User: How does a binder cover a patch of hydrophobic side chains while accommodating the acids and arginines around it? That is the problem at this site on a DUF1330 domain-containing protein.

The target sequence is: MSLYALNLFDLAENDLYLRYSRRSAQAVARHGGRVVALGRFAGDAGSDPGVAPRRVMILVEWPSREAFSAFLEDPENADLHPLREGGTQNYLWWTYERLEDLRPIFRGRRRGGL

The starting 66-residue minibinder is: SLTPVERLIRRRLIEDFQELLANPLVKPAVKAEVRRSIRILKENELSSEEQQYILIRIFIMVRQQN

Co-folded model of the target and the binder:
């Protein structure tokens, strides 16, 4: 089952993300990851989000959880972590299972009581 | 005018993009976008954030051109 990884971050005022980007795009592709959306903050936020909006959004689709885990654990990527950390700020990420419809979300709630 | 960090990032971006233009594995449509990006970087005073948006877009295009 495909997995989405949502990445939300700000860019630091240095060249470390530039150095990171050359290697990370290749590392993502090597493990079957594909960027399906790239966004920049458009200026709109909810009335009480609890968290400041990040300037960049990157949504990556992975073919499986195993592929994503292999990407995270790849020792050839270990020297990339300091570059990402130094080149970005306020980094948040989490994953979602890709759904074709809402049936998996409602399966345990069918015929619920009042 | 550009700050020292903005000039550094611009110089490194243009160098990396010129390497992409010399790479025979990069498709012509992607090279056209790279050339457009170099022109934009040279003709405008872009912030480091604006320059890095260009970086991210171009490297995604290169890796996903197939």
């Amino acid at each position: 089952m495909s997995l989405y990884a949502l990445n939300l971050f700000d860019l630091a005022e240095n060249d470390l993300y530039l150095r990171y980007s050359r290697r990370s795009a290749q590392a993502v592709a090597r493990h079957g990851g594909r960027v399906v959306a790239l966004g920049r903050f458009a200026g709109d936020a909810g009335s009480d989000p609890g968290v400041a909006p990040r300037r960049v959004m990157i949504l990556v689709e992975w073919p499986s959880r195993e592929a994503f885990s292999a990407f995270l654990e790849d020792p050839e990527n270990a020297d990339l972590h300091p570059l990402r950390e130094g080149g970005t700020q306020n980094y948040l990420w989490w994953t979602y299972e890709r759904l074709e419809d809402l049936r998996p979300i409602f399966r345990g709630r069918r015929r619920g009581g009042l | 005018s550009l700050t020292p960090v903005e000039r550094l990032i611009r110089r490194r971006l243009i160098e990396d993009f010129q390497e992409l233009l010399a790479n025979p594995l990069v498709k012509p449509a992607v090279k056209a976008e790279v050339r457009r990006s170099i022109r934009i970087l040279k003709e405008n005073e872009l912030s480091s954030e604006e320059q890095q948006y260009i970086l991210i877009r171009i490297f995604i295009m290169v890796r996903q051109q197939n």

Expert: Binder helix 3 lies across the target's L11, Y17, L18, V35 and L38, while helix 1 forms salt bridges to the target's D15 and R22. The structures are modeled, and every binding effect is a prediction, not a measurement. Each mutant is made from and compared with the reference, meaning the best design so far.

User: Rate F59H as positive, negative or null for affinity.

Expert: Positive, by a large predicted margin. Binder F59 rests against the target's S21 and R22. Histidine keeps both contacts and adds a hydrogen bond to S21, plausibly because its ring nitrogens can engage a hydroxyl. Binder Q52 also gains a hydrogen bond to the target's A12 backbone, which may contribute. This mutant becomes the reference.

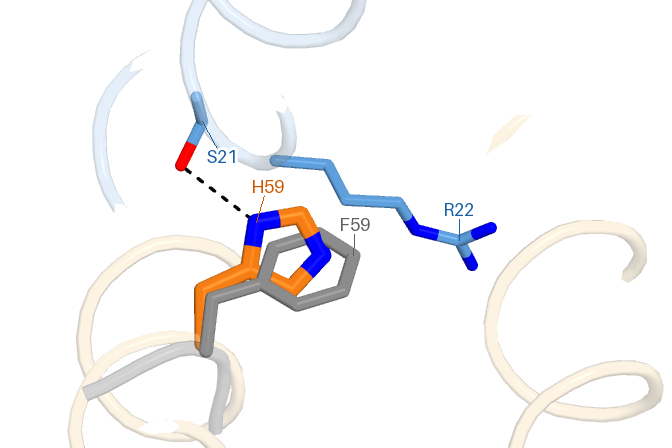
F59H is shown with the old side chain in gray, the new one in orange, and target residues S21 and R22 in blue. Each close-up shows one of several predicted models, with close polar atoms joined by dashes; a bond that most other predictions lack is treated as absent in the text.

User: Say whether L8K raises binding.

Expert: It doesn't; predicted binding drops sharply. Binder L8, on helix 1, only grazes the target's D15. The mutant has no reliable bound arrangement, so contacts cannot explain the loss. The reference stands.

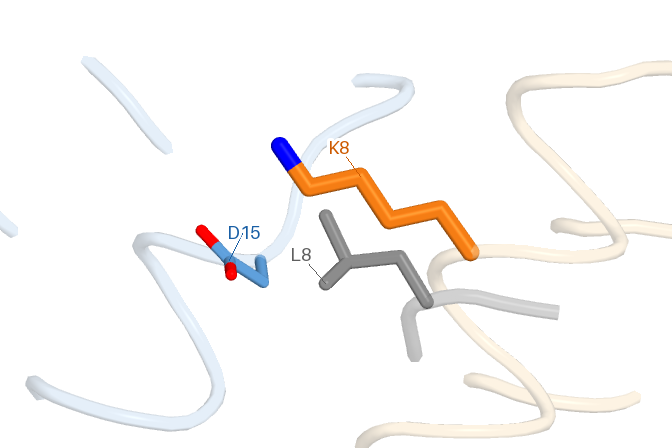
L8K is shown beside the target's D15.

User: Assuming S48N/Q64V were built, would it beat the reference?

Expert: Probably not; it is expected to fall far short. Binder S48 scarcely meets the target's E13, but Q64 lies against target strand residues R34 and V35 and hydrogen-bonds to the V35 backbone. A valine side chain cannot make that bond. This is only a possible cause, since the substitutions come together and the mutant's placement is uncertain.

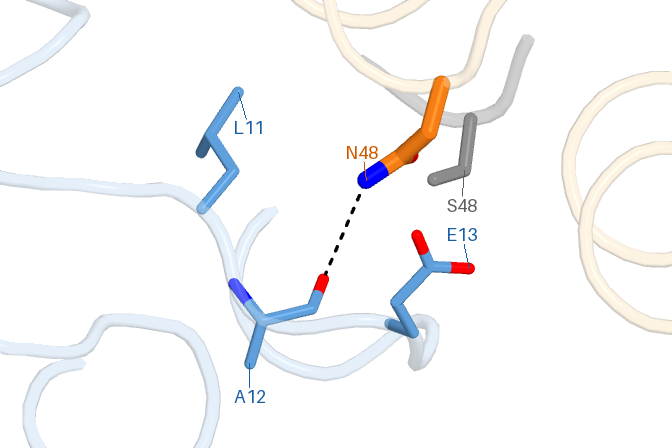
S48N is shown with the target's L11, A12 and E13.

User: Does V5K/E19W improve binding?

Expert: No, it makes predicted binding much worse. On binder helix 1, V5 touches the target's E13, and E19 pairs with the target's R22. Tryptophan replaces that acid with a bulky neutral ring, but the modeled complex is too uncertain to show what either new side chain does.

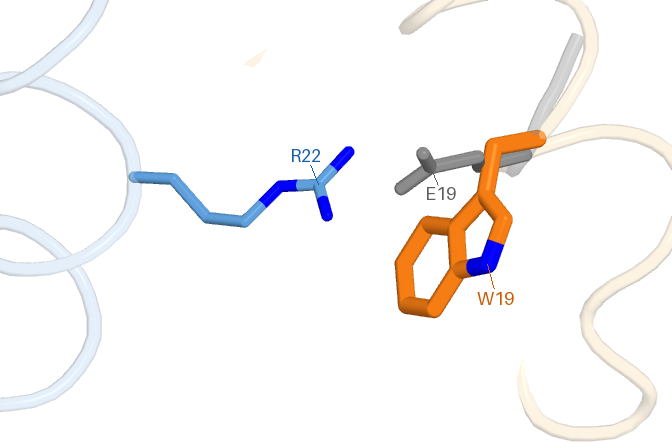
E19W is shown near the target's R22, with the mutant laid onto the reference's pose.

User: How does L55F/R63A rate for affinity?

Expert: Positive, the predictions say. Binder L55 contacts the target's Y17, L18 and S21, whereas phenylalanine spans L18, S21 and R22. Binder A63 still touches the target's A25, as arginine does. A broad ring may cover this target helix better, and less positive charge may suit its neighborhood, though neither effect is isolated. The binder loses the E19 salt bridge and the H59 hydrogen bond, yet this mutant becomes the reference.

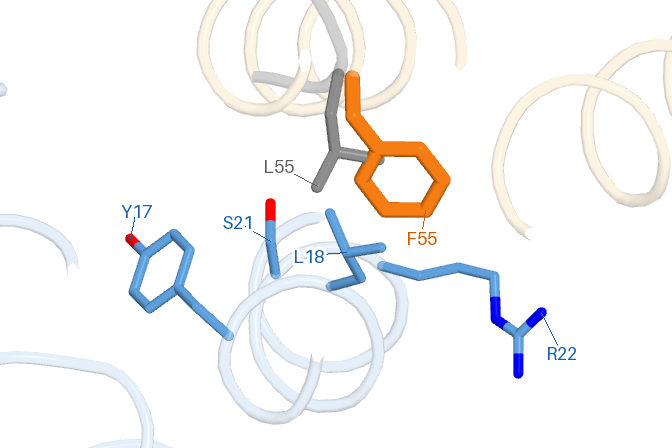
L55F is shown against the target's Y17, L18, S21 and R22.

User: Say whether L8M/D16N/F55V/Q64H raises binding.

Expert: It doesn't; computed binding is far lower. Binder M8 gains contact with the target's D15, but D16N gives up the salt bridge to the target's R22. Binder V55 reaches only the target's L18, and H64 keeps its bond to the target's V35 backbone while losing the packing there. Loosening the hold on R22 from both binder helices may matter, though the blame cannot be divided.

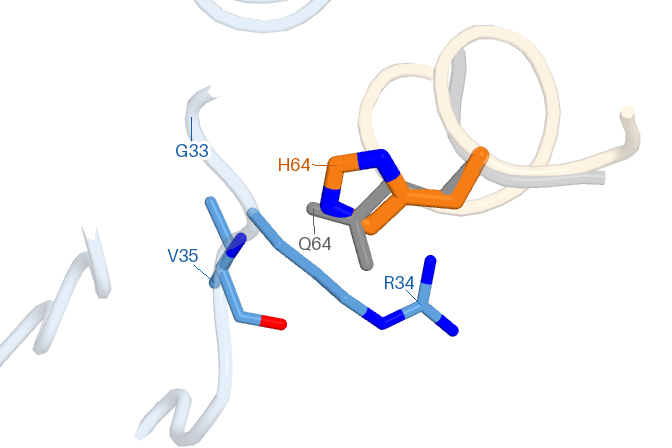
Q64H is shown alongside the target's G33, R34 and V35.

User: If L8K were built on the present reference, would it bind better?

Expert: Probably not; the two are predicted to be about even. Where leucine only brushes the target's D15, lysine forms a salt bridge, while binder V5 and Y53 lose contact with the target's E13 and V56, respectively. Exposed ion pairs often add little because water competes for them. The same substitution fares much worse in the earlier reference, so its effect appears to depend on context. It is not adopted here.

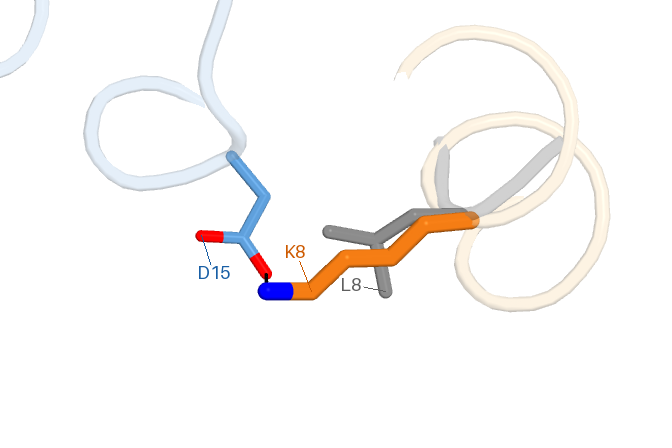
L8K is shown with the target's D15.

User: Does V5K/I56L improve binding?

Expert: No, modeled binding is worse. Binder K5 trades packing against the target's E13 for a hydrogen bond to its backbone. Binder I56 sits among the target's L11, Y17 and L38, and leucine loses L11. The bond from binder Q52 to the target's A12 also disappears. Isoleucine's branching may fit this hydrophobic cluster better, although V5K could share responsibility.

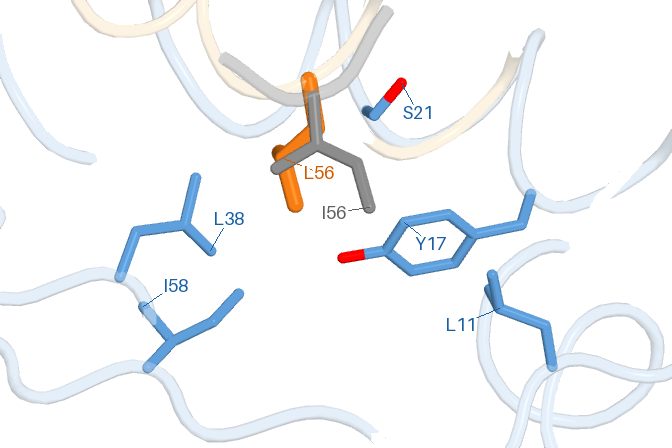
I56L is shown among the target's L11, Y17, S21, L38 and I58.

User: Rate L8K/R12I/L13I/Y53L as positive, negative or null.

Expert: Positive for predicted affinity. R12I exchanges a salt bridge with the target's D15 for packing against D15 and L18. Binder I13 keeps the contact with that same leucine, and K8 only skims D15. Y53L loses a hydrogen bond to the target's R55 backbone but retains the target's R40 and V56 and adds L11. Nonpolar coverage seems to outweigh the lost polar bonds, though no single substitution can take the credit. All four carry forward into the new reference.

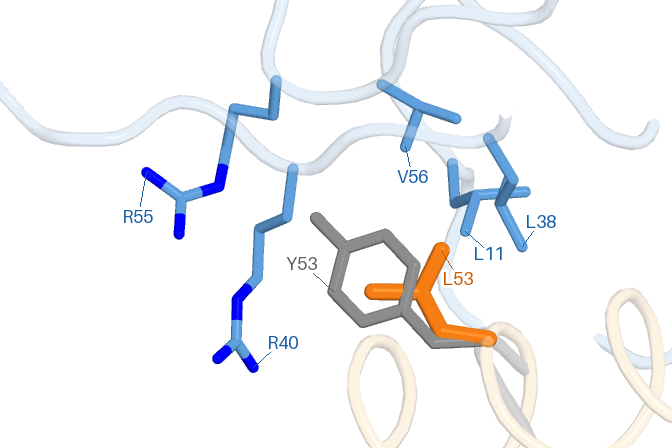
Y53L is shown with the target's L11, L38, R40, R55 and V56.

User: Say whether V5N/L53A/I56M/R57A raises binding.

Expert: It doesn't; it is predicted to lower it. Binder A53 no longer reaches the target's L11, R40 or V56, and M56 also loses L11. Binder N5 has only a glancing contact with the target's E13 and N14, while position 57 stays marginal to the target's L38. Uncovering L11 is a plausible cause, as is losing the backbone hydrogen bond made by binder Q52.

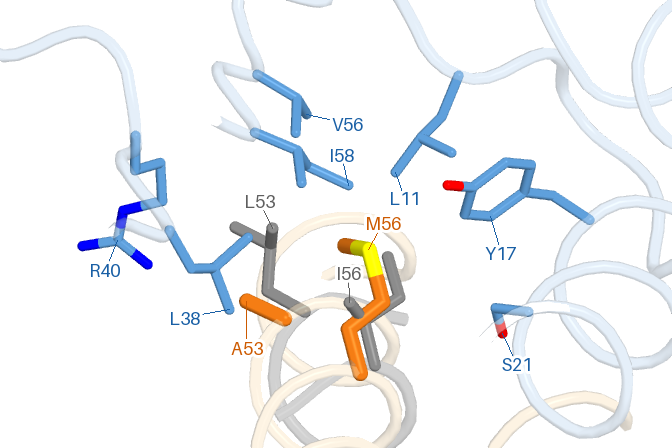
I56M and L53A are shown with target residues including L11, Y17, L38, R40 and V56.

User: Assuming Q52M/I56W were built, would it outdo the reference?

Expert: Probably not; its expected binding is far weaker. Binder M52 keeps the target's L11 and L18 and adds Y17, but lacks glutamine's amide for bonding to the A12 backbone. Binder W56 leaves the target's L11 and Y17, lying instead against S21, S24, A25, L38 and I58. The large ring may not fit where isoleucine sits, or the missing bond may dominate. Even a new salt bridge from binder E50 to the target's R40 does not compensate.

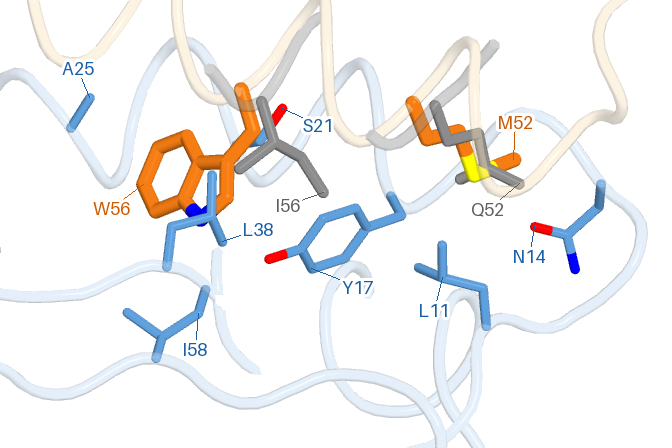
I56W and Q52M are shown with target residues including L11, Y17, S21, A25 and L38.

User: Does I9K/D16S/E49Q/F55A improve binding?

Expert: No, computed binding gets worse. Binder K9 gains a salt bridge to the target's D15, but D16S and E49Q remove those to the target's R22 and R55. F55A leaves a methyl group that hardly reaches the target's L18, and binder I12 loses its packing too. Together these losses probably exceed the value of the new ion pair and a restored hydrogen bond from binder H59.

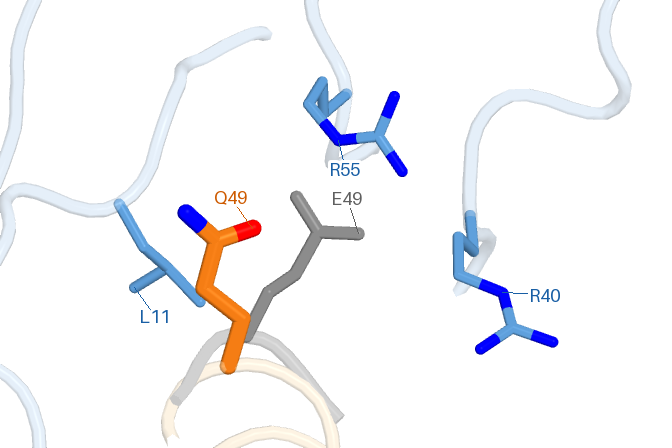
E49Q is shown near the target's L11, R40 and R55.

User: Is R57A/H59M positive, negative or null for affinity?

Expert: Null, going by the predictions. Binder position 57 is only at the fringe of the target's L38 with either side chain. Binder H59 now just leans on the target's R22, and methionine does the same while also touching S21. Similar packing may explain the tie, and the reference is unchanged.

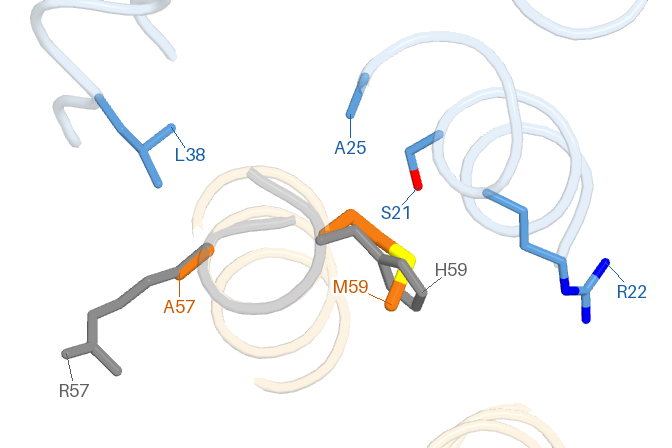
H59M and R57A are shown with the target's S21, R22, A25 and L38.

User: Say whether H59F raises binding.

Expert: It doesn't; predicted binding is about flat. Either ring rests on the target's R22. This reverses a substitution that gives a large gain in the starting design, but in this reference histidine already lacks its hydrogen bond to the target's S21, so there may be little left to lose. The binder keeps H59.

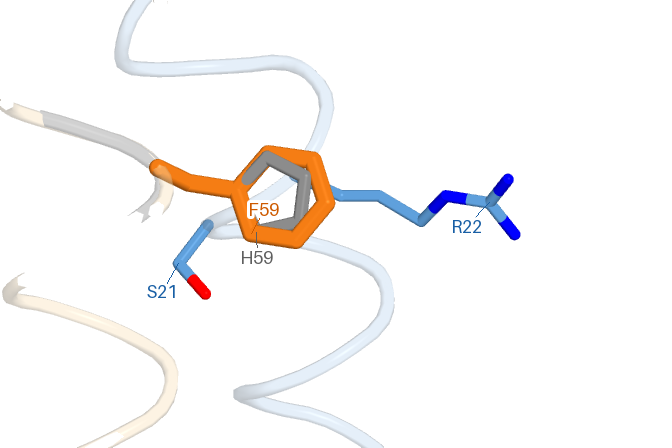
H59F is shown beside the target's S21 and R22.

User: Would I60V, if built, beat the reference?

Expert: Probably not; they are expected to be roughly even. Both side chains contact the target's V35, suggesting that the smaller branched residue is enough here. Binder I56 loses touch with the target's L11 at no clear cost, so that contact alone is unlikely to explain the losses in mutants that change position 56. The binder retains I60.

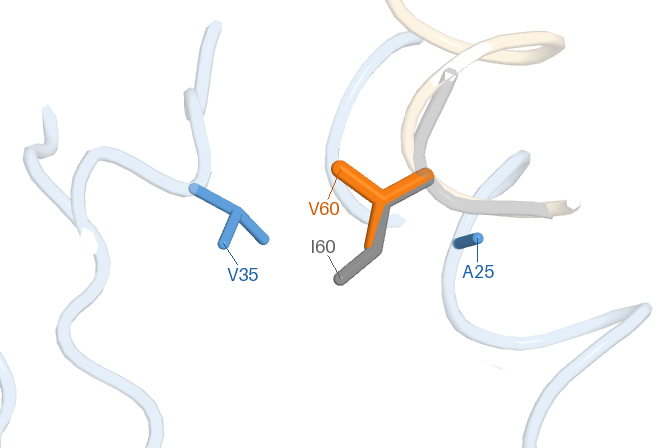
I60V is shown with the target's A25 and V35.

User: Does F55R/H59E improve binding?

Expert: No, it weakens modeled binding. The binder's new arginine touches the target's L18 and hydrogen-bonds to its backbone, but puts a positive charge close to the target's R22, where phenylalanine offers a neutral surface. Binder E59 lies against R22, like histidine, without forming a salt bridge. Repulsion and lost ring packing are reasonable suspects, though the two substitutions are not separated.

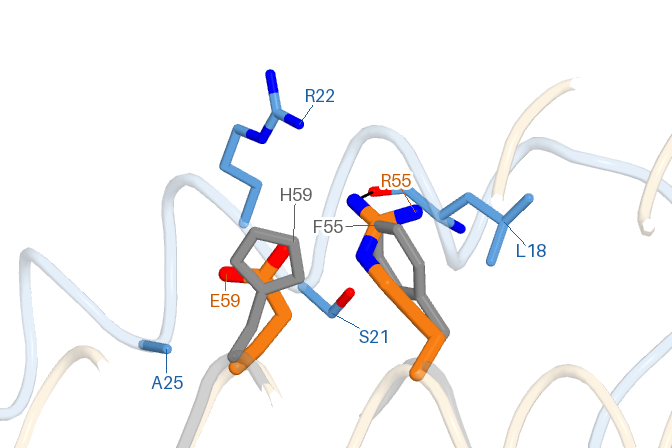
F55R and H59E are shown with the target's L18, S21, R22 and A25.

User: Which design ranks highest, and what does this target want from a binder?

Expert: The best carries L8K/R12I/L13I/Y53L/L55F/F59H/R63A. It has a confidently modeled interface and is predicted to bind far better than the start.

Its sequence is: SLTPVERKIRRIIIEDFQELLANPLVKPAVKAEVRRSIRILKENELSSEEQQLIFIRIHIMVAQQN

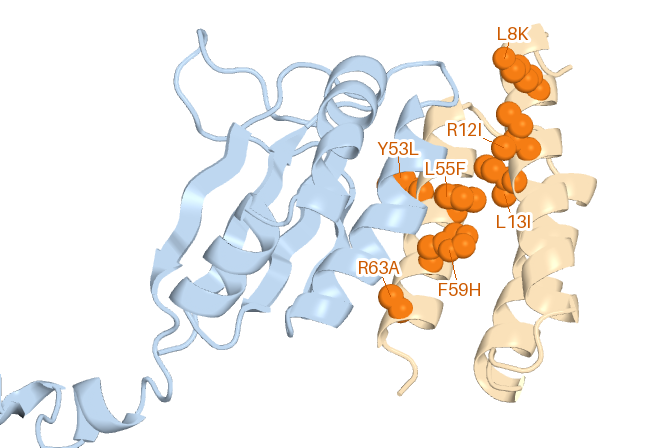
The whole final complex shows the target in pale blue, the binder in pale orange, and side chains that differ from the start as orange spheres.

The predictions favor a hydrophobic center with well-matched shapes. Binder L53 and I56 cover the target's L11, Y17, L38 and V56 between them, an aromatic ring at binder position 55 spans the target's L18 and R22, and binder I12 and I13 close in on L18 from helix 1. Around that center, they favor keeping acids at binder positions 16 and 49 opposite the target's R22 and R55, and glutamines at 52 and 64 to bond with the target backbone at A12 and V35. Most of these preferences are inferred from grouped substitutions.

There is more freedom elsewhere in the best design: position 59 accepts histidine, phenylalanine or methionine, 60 accepts isoleucine or valine, and 57 and 63 do not appear to need arginine. The predictions argue against shrinking binder positions 53 or 55, putting a positive charge at 55, replacing I56, especially with something bulky, or giving up those acids and glutamines.